# Shaping a Minibinder for a Cyclic Nucleotide-Binding Domain

The target was a cyclic nucleotide-binding domain-containing protein, possibly represented here by a single domain.

Target sequence: MDLSELVEAIDTLNAPDAFKCGFTLLQWQTIENYLIPFEMKAGEVLIEQGETDRVCYFLGRGSLQVYVTGGPPGASRIAIVRAGAIVGEPSLFGDQPRMASVSTLTPCTLWALSGQRFEQMAQRVPALALDFLRAAGNVMAIRMRATLVRQTPFT

Starting minibinder, 74 residues: MFEGMSEEELLEYLDYLIEGLEEELKGMSSEEQLEIIFNAAKMYFEEYGEDIEANKEEFLKIIASQLRKYGFKV

Backbone model:
């Protein structure tokens, strides 16, 4: 699995919630030391709503479905996530249960960053870890705002 | 058993999913297109207690109809 493919996907993703970081290739190579690449088949669960595990993921190739249970089903309760996106980013900020489930729609390549691995990065390269966390926080804020806007017009 | 799901909700979901995956679906065979959409619906609606697998033939007919609406030859 090729880090350059992931970085290209991140840099070319045209979405409001893209992971906007401005990292150099050398910074990405440093971050790679803390990432674990893996593959999934279509139709597999990556993140289950309500679980308390602390891992975030980058999607290198493929597409994911994000969905929330606890109400009537409908298109407004799902989102499709494309290559270059991060998912599970709230786990970098605390131990709260997963807010949504995430499953694969197509075969996917992914990179995992556990909370433990992030803490190691923060100890060894704190300036880079801060910038990483700031980028992840921006994604989380944008996604939170999008959710509130959608709920406000219908309540 | 379609608890908490209407035909309208299923069609809305399928439209959203097919539109969102249009580029990916173009690179697949008809069998793969049906399988991808079926598995996505299965994972989503099973959270609401629906046994999608038990009604597979009926769901595949609905999925094929929606795919044809978008120009896929299934």

The site on the target combined strand residues, including Ser63, Gln65, Tyr67, Ile80, Arg82 and Ser103, with loop residues such as Gly43, Pro73, Ile78 and Leu105. The binder faced it mainly with its first two helices. Each step made one or two substitutions in the running best, which was replaced only when a variant improved on it. All structures and binding outcomes were computed predictions, and none came from an assay.

## Contacts with target Gln65, Pro73 and Arg82

Step 1 combined Y13F and E47A. Binder Tyr13, in helix 1, had hydrogen-bonded to target Gln65 and rested against it and Ile78, while binder loop residue Glu47 touched target Thr69. The variant was predicted to bind less strongly than the running best. No reliable bound structure emerged, and the two effects could not be separated.

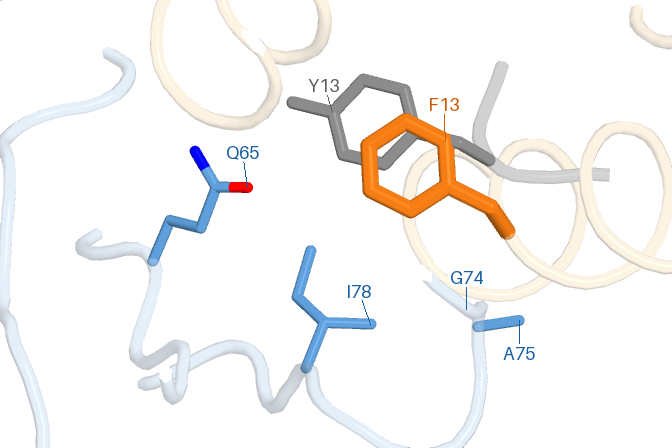
Y13F is shown with the old side chain gray, the new one orange, and target Gln65, Gly74, Ala75 and Ile78 blue. In every panel, a dashed line is a polar contact in that particular model; the discussion ignores those that don't recur across predictions.

Step 2 paired Y13N with F45Y, changing the same tyrosine and a binder loop phenylalanine that grazed target Pro73. Under these substitutions, predicted binding was worse. The binder could not be placed confidently. Asparagine may have been too short to reach target Gln65, although either change could have contributed.

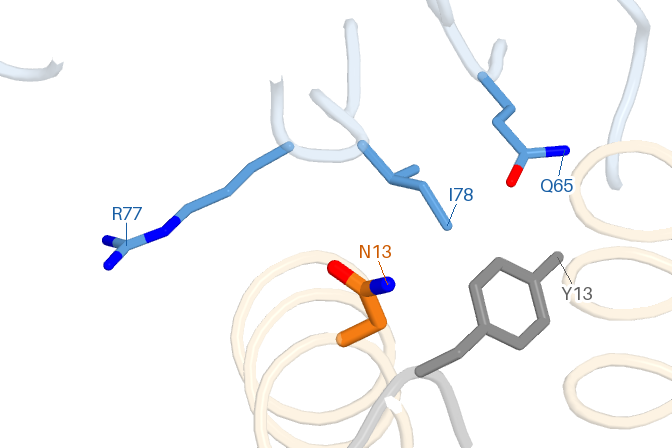
Y13N is shown beside target Gln65, Arg77 and Ile78.

Step 3 made F45Y alone. If tested, it would be expected to come out level with the running best. Binder Tyr45 leaned on target Pro73 as binder Glu9 lost that contact, and the binder's Ala40 backbone gained a hydrogen bond to target Gln65. This neutrality pointed to Y13N as the likelier liability in step 2.

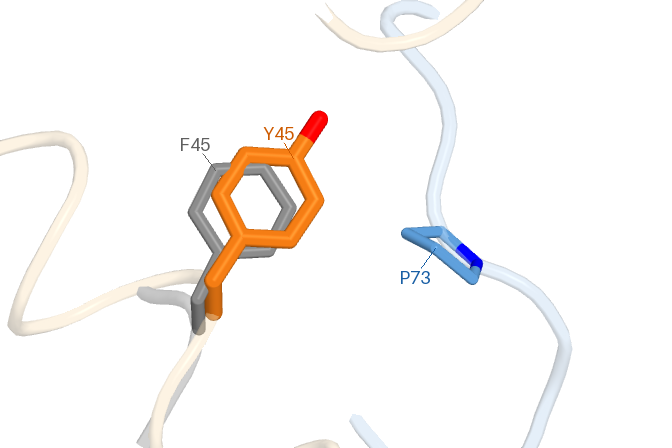
F45Y is shown beside target Pro73.

Step 4 introduced G20R in helix 1, where the glycine backbone had hydrogen-bonded to target Arg82. The computed verdict was that it destabilized binding. No dependable complex was obtained, but crowding was a plausible cause, perhaps compounded by repulsion between the arginines.

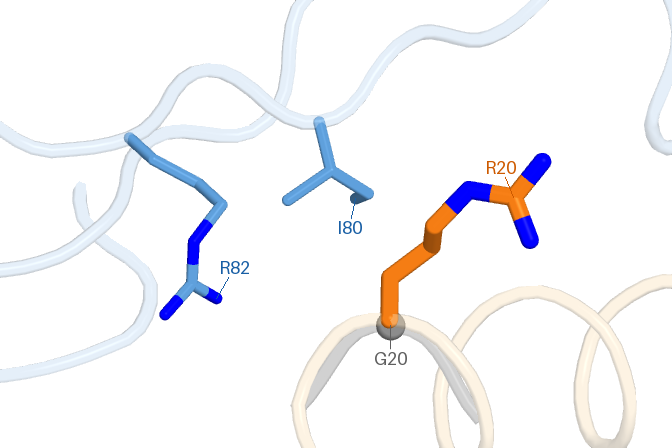
G20R is shown with target Ile80 and Arg82.

## Helix 2 and the target's loops

Step 5 made I36L at a helix 2 residue lying against target Leu105. The prediction could be called neutral for binding. Leucine kept that contact, as suited a similarly sized hydrophobic residue, although binder Met43 lost touch with target Val45.

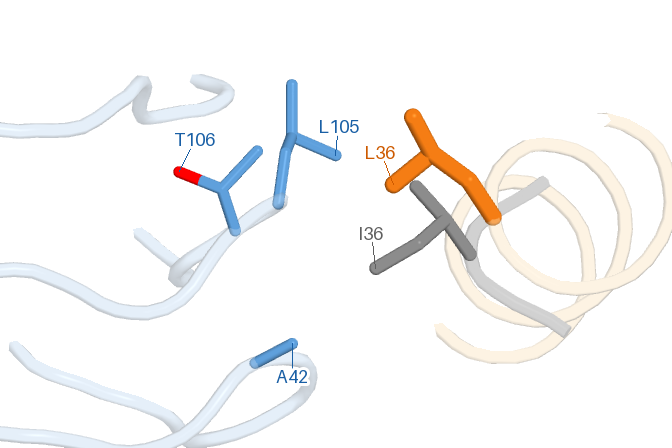
I36L is shown with target Ala42, Leu105 and Thr106.

Step 6 combined I36Y with G4D, at a binder loop glycine that only brushed target Pro73. Affinity was estimated to be lower than that of the running best. The bound arrangement was uncertain. Tyrosine may have been too bulky beside target Leu105, but neither substitution was isolated.

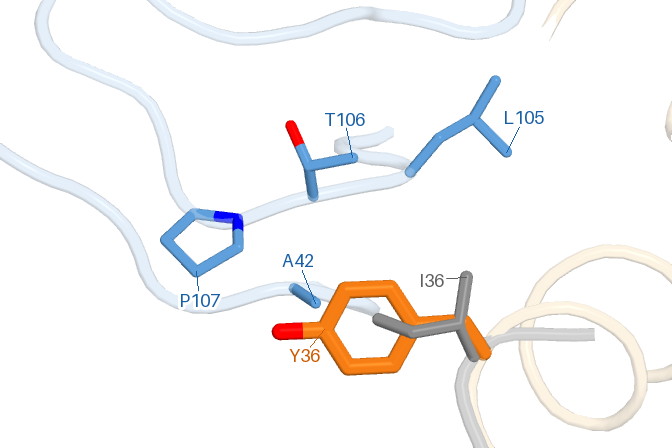
I36Y is shown with target Ala42, Leu105, Thr106 and Pro107.

Step 7 introduced A40Y in helix 2, where alanine had lightly touched target Gln65 and Leu105. The variant was predicted to bind far less strongly. It yielded no trustworthy complex, possibly because the helix lay too close to the target to admit a ring.

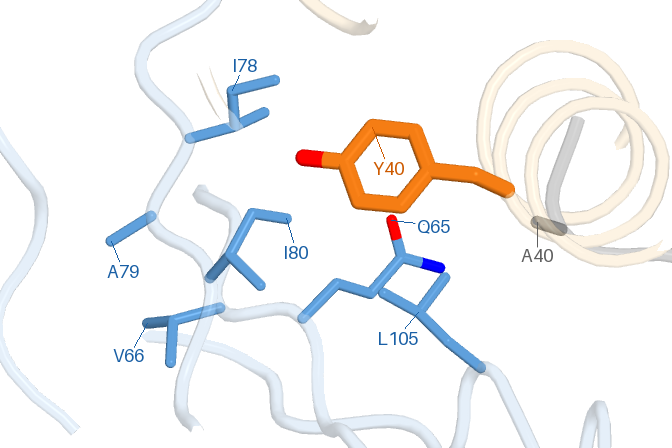
A40Y is shown among target residues including Gln65, Ile80 and Leu105.

Step 8 made Y44V in helix 2. The tyrosine had contacted target Tyr67, Pro73 and Ile78 and hydrogen-bonded to the Gly74 backbone. Under Y44V, predicted binding was better, and the variant became the running best. Valine kept the contacts with target Tyr67 and Ile78, and the binder's Ala40 backbone gained a hydrogen bond to target Gln65. Binder Met43, Glu47 and Tyr48 lost interactions with target Val45, Thr69 and Val68, respectively. The smaller side chain may have seated the helix well enough to outweigh those losses.

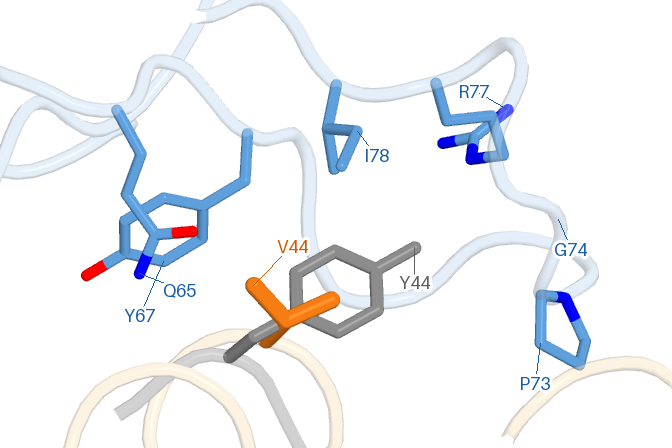
Y44V is shown among target residues including Tyr67, Pro73, Gly74 and Ile78.

Step 9 introduced E9N in helix 1, where glutamate had rested on target Pro73. In a test, it would be expected to finish ahead of the running best, and it was carried forward. Asparagine touched the same proline, so the contacts did not explain the gain.

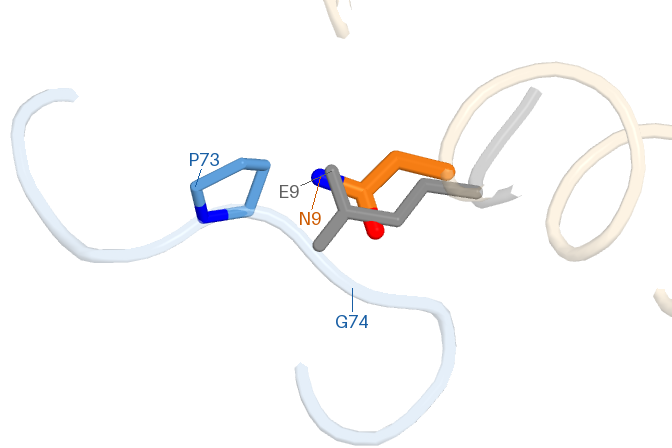
E9N is shown beside target Pro73 and Gly74.

## The surface around target Ser103, Leu105 and Ile80

Step 10 made M43F in helix 2, where methionine now touched target Gly43, Glu44, Tyr67 and Ser103. The computed verdict was neutral. Phenylalanine exchanged target Glu44 for Val45 and kept the other contacts, apparently an even trade.

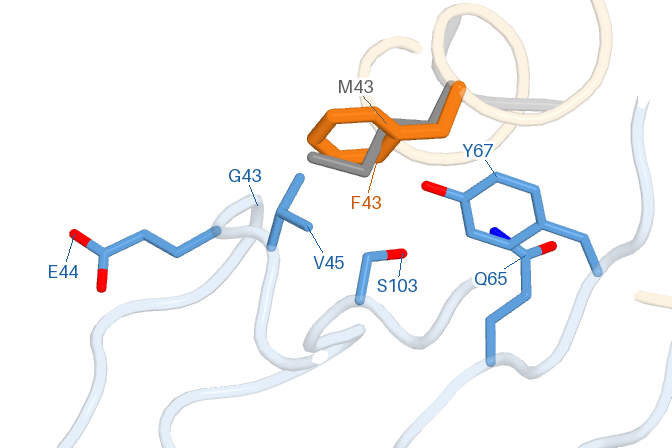
M43F is shown among target residues including Gly43, Val45, Tyr67 and Ser103.

Step 11 introduced L21R at a helix 1 leucine lying against target Leu105. The prediction marked it as a heavy loser for binding. No convincing complex emerged; burying a charge at a hydrophobic contact was probably costly.

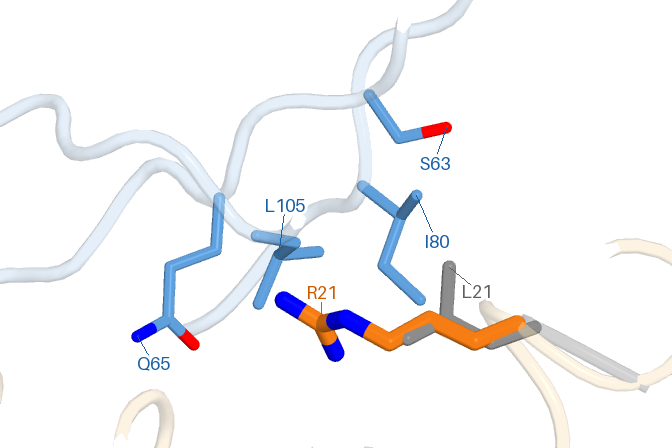
L21R, laid onto the earlier design's pose, is shown with target Ser63, Gln65, Ile80 and Leu105.

Step 12 made Y16F in helix 1. The tyrosine had covered target Ile78, Ala79 and Ile80 and hydrogen-bonded to both isoleucine backbones. Estimated affinity stayed close to that of the running best. Phenylalanine lost those bonds but kept the packing and reached target Ala75, suggesting that the ring mattered more than its hydroxyl.

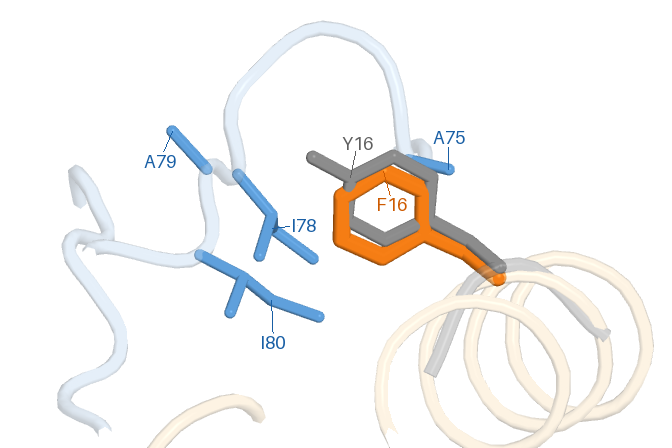
Y16F is shown with target Ala75, Ile78, Ala79 and Ile80.

Step 13 combined L21I and M43N. The leucine had touched target Leu105, and the methionine target Gly43, Glu44, Tyr67 and Ser103. The variant was predicted to bind far more strongly and became the running best. Binder Ile21 met target Ile80, while binder Asn43 stayed against target Tyr67 and hydrogen-bonded to target Ser103 and the Gly43 backbone. The amide may have satisfied polar groups that methionine and phenylalanine only covered, but neither substitution was made alone, so the credit belonged to the pair.

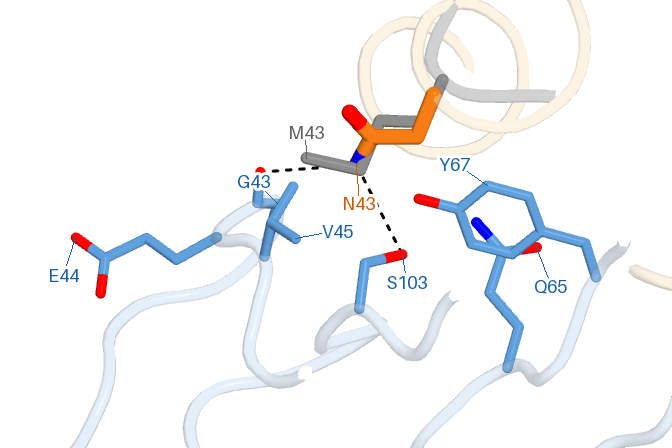
M43N is shown among target residues including Gly43, Tyr67 and Ser103.

## Helix 1 and its polar surroundings

Step 14 made E23D at a helix 1 position with no persistent target contact. Under E23D, predicted binding was essentially unaffected. Aspartate likewise stayed clear of the target, and a new contact between binder Phe45 and target Pro73 brought no evident benefit.

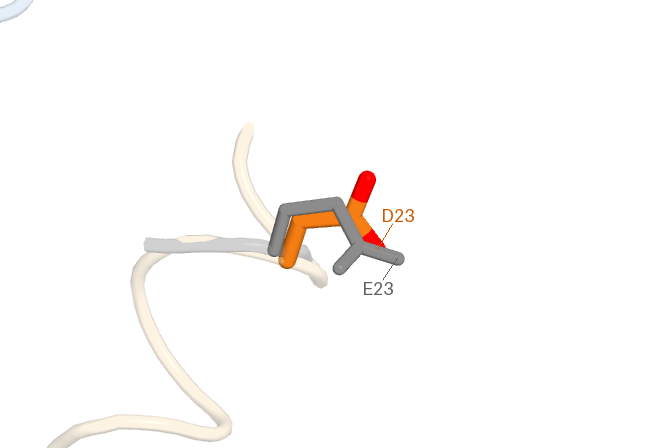
E23D is shown with no target residue close enough to draw.

Step 15 introduced G20Y at the glycine whose backbone bonded to target Arg82. If tested, it would be expected to fall far behind the running best. Tyrosine kept that bond and pressed against target Ile80 and Arg82, and binder Tyr13 and Val44 gained packing with target Gln65. However, binder Tyr16 and Ile21 lost their packing against target Ile80, and binder Glu24 lost its bond to target Ser63. As suspected for arginine, bulk here seemed to displace neighboring interactions.

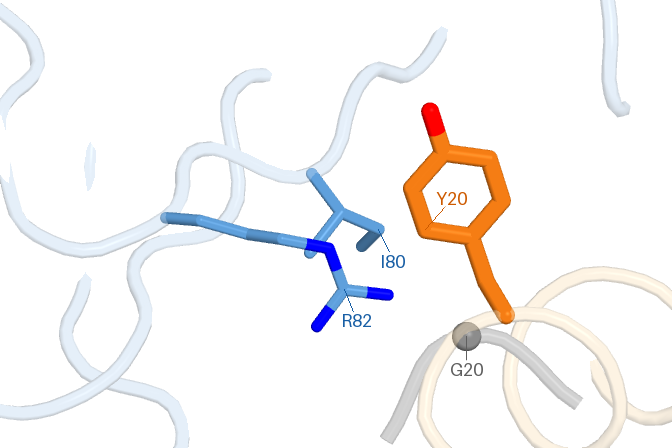
G20Y is shown with target Ile80 and Arg82.

Step 16 made E24L in helix 1, where glutamate had formed a hydrogen bond with target Ser63 and a salt bridge with target Arg82. The substitution was computed to destabilize binding. Leucine touched target Thr106 instead, while binder Tyr16 and Ile36 lost packing against target Ile80 and Leu105, respectively. A nonpolar contact apparently could not replace the carboxylate's interactions.

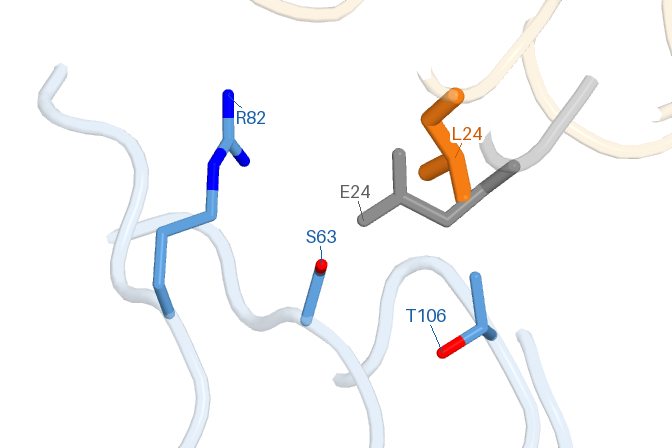
E24L is shown with target Ser63, Arg82 and Thr106.

Step 17 made Y13F alone, at the tyrosine that bonded to target Gln65 and touched Ile78. By prediction, it was a major loser for binding. Phenylalanine still met target Ile78, but the Gln65 bond vanished, as did the bond from binder Asn43 to the target's Gly43 backbone. Because only a hydroxyl had been removed, that group appeared important here, unlike the one on binder Tyr16.

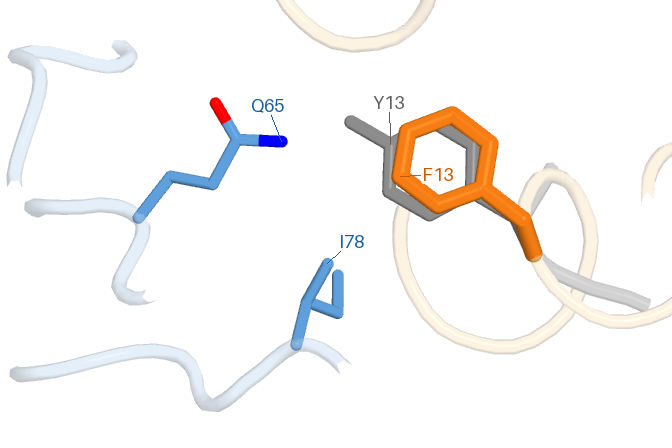
Y13F is shown beside target Gln65 and Ile78.

Step 18 introduced E24Y, again replacing the partner of target Ser63 and Arg82. Affinity was estimated to be far lower than that of the running best. Tyrosine lay against target Thr106, and binder Ile36 lost target Leu105. Binder Asn9 and Phe45 gained interactions with target Pro73, but these evidently did not compensate. As with leucine, the missing carboxylate was the likely cause.

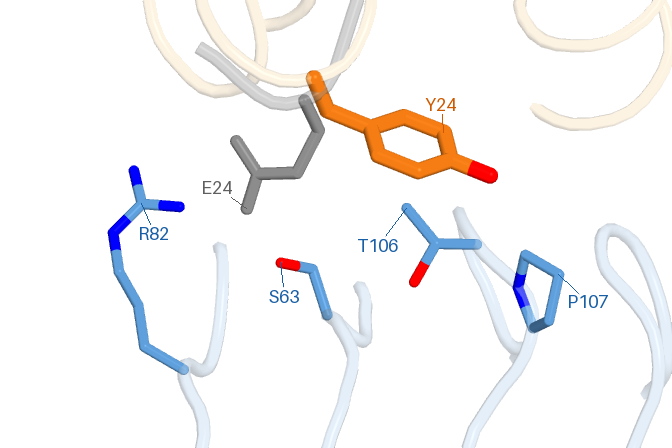
E24Y is shown with target Ser63, Arg82, Thr106 and Pro107.

Step 19 paired E23D in helix 1 with Q66R in helix 4; neither original residue had steadily touched the target. The variant was predicted to bind about as strongly as the running best, probably because both replacements also remained outside the interface.

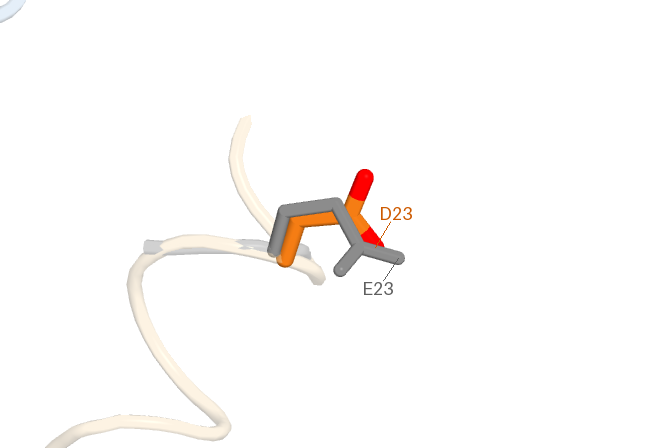
E23D is shown without target residues, none being near enough to draw.

## The interface as a whole

The overall best design came from step 13. It carried E9N, L21I, M43N and Y44V and was predicted to bind far better than the start, with a confidently modelled interface.

Final sequence: MFEGMSEENLLEYLDYLIEGIEEELKGMSSEEQLEIIFNAAKNVFEEYGEDIEANKEEFLKIIASQLRKYGFKV

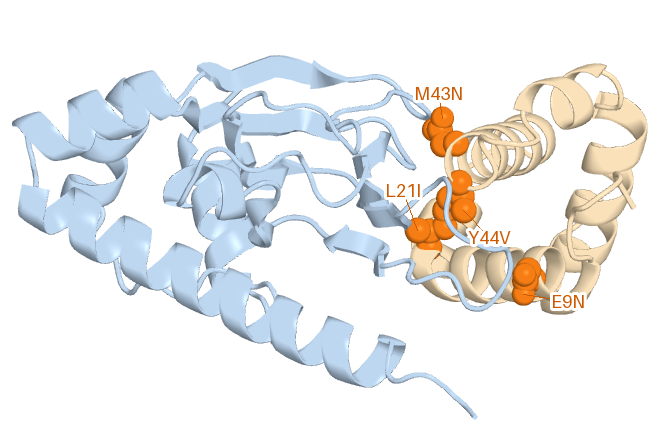
The final complex is shown with the target pale blue, the binder pale orange, and side chains that differ from the start as orange spheres.

On binder helix 1, the predictions favored Tyr13, whose hydroxyl reached target Gln65, and Glu24, whose carboxylate engaged target Ser63 and Arg82. They also favored binder Asn9, which bonded to the target's Gly74 backbone in the final model. Either tyrosine or phenylalanine served at binder position 16, over target Ile78 and Ile80. Binder Leu17, never varied, covered target Leu105.

On helix 2, the predictions favored compact side chains: isoleucine or leucine at 36 against target Leu105, alanine at 40 beside target Gln65, and valine at 44 against target Tyr67 and Ile78. Binder Asn43, bonding to target Gly43 and Ser103, was favored jointly with hydrophobic binder Ile21 against target Ile80. The changes to avoid in the binder, by these predictions, were bulk at 20 or 40, arginine at 21, and loss of the hydroxyl at 13 or the carboxylate at 24.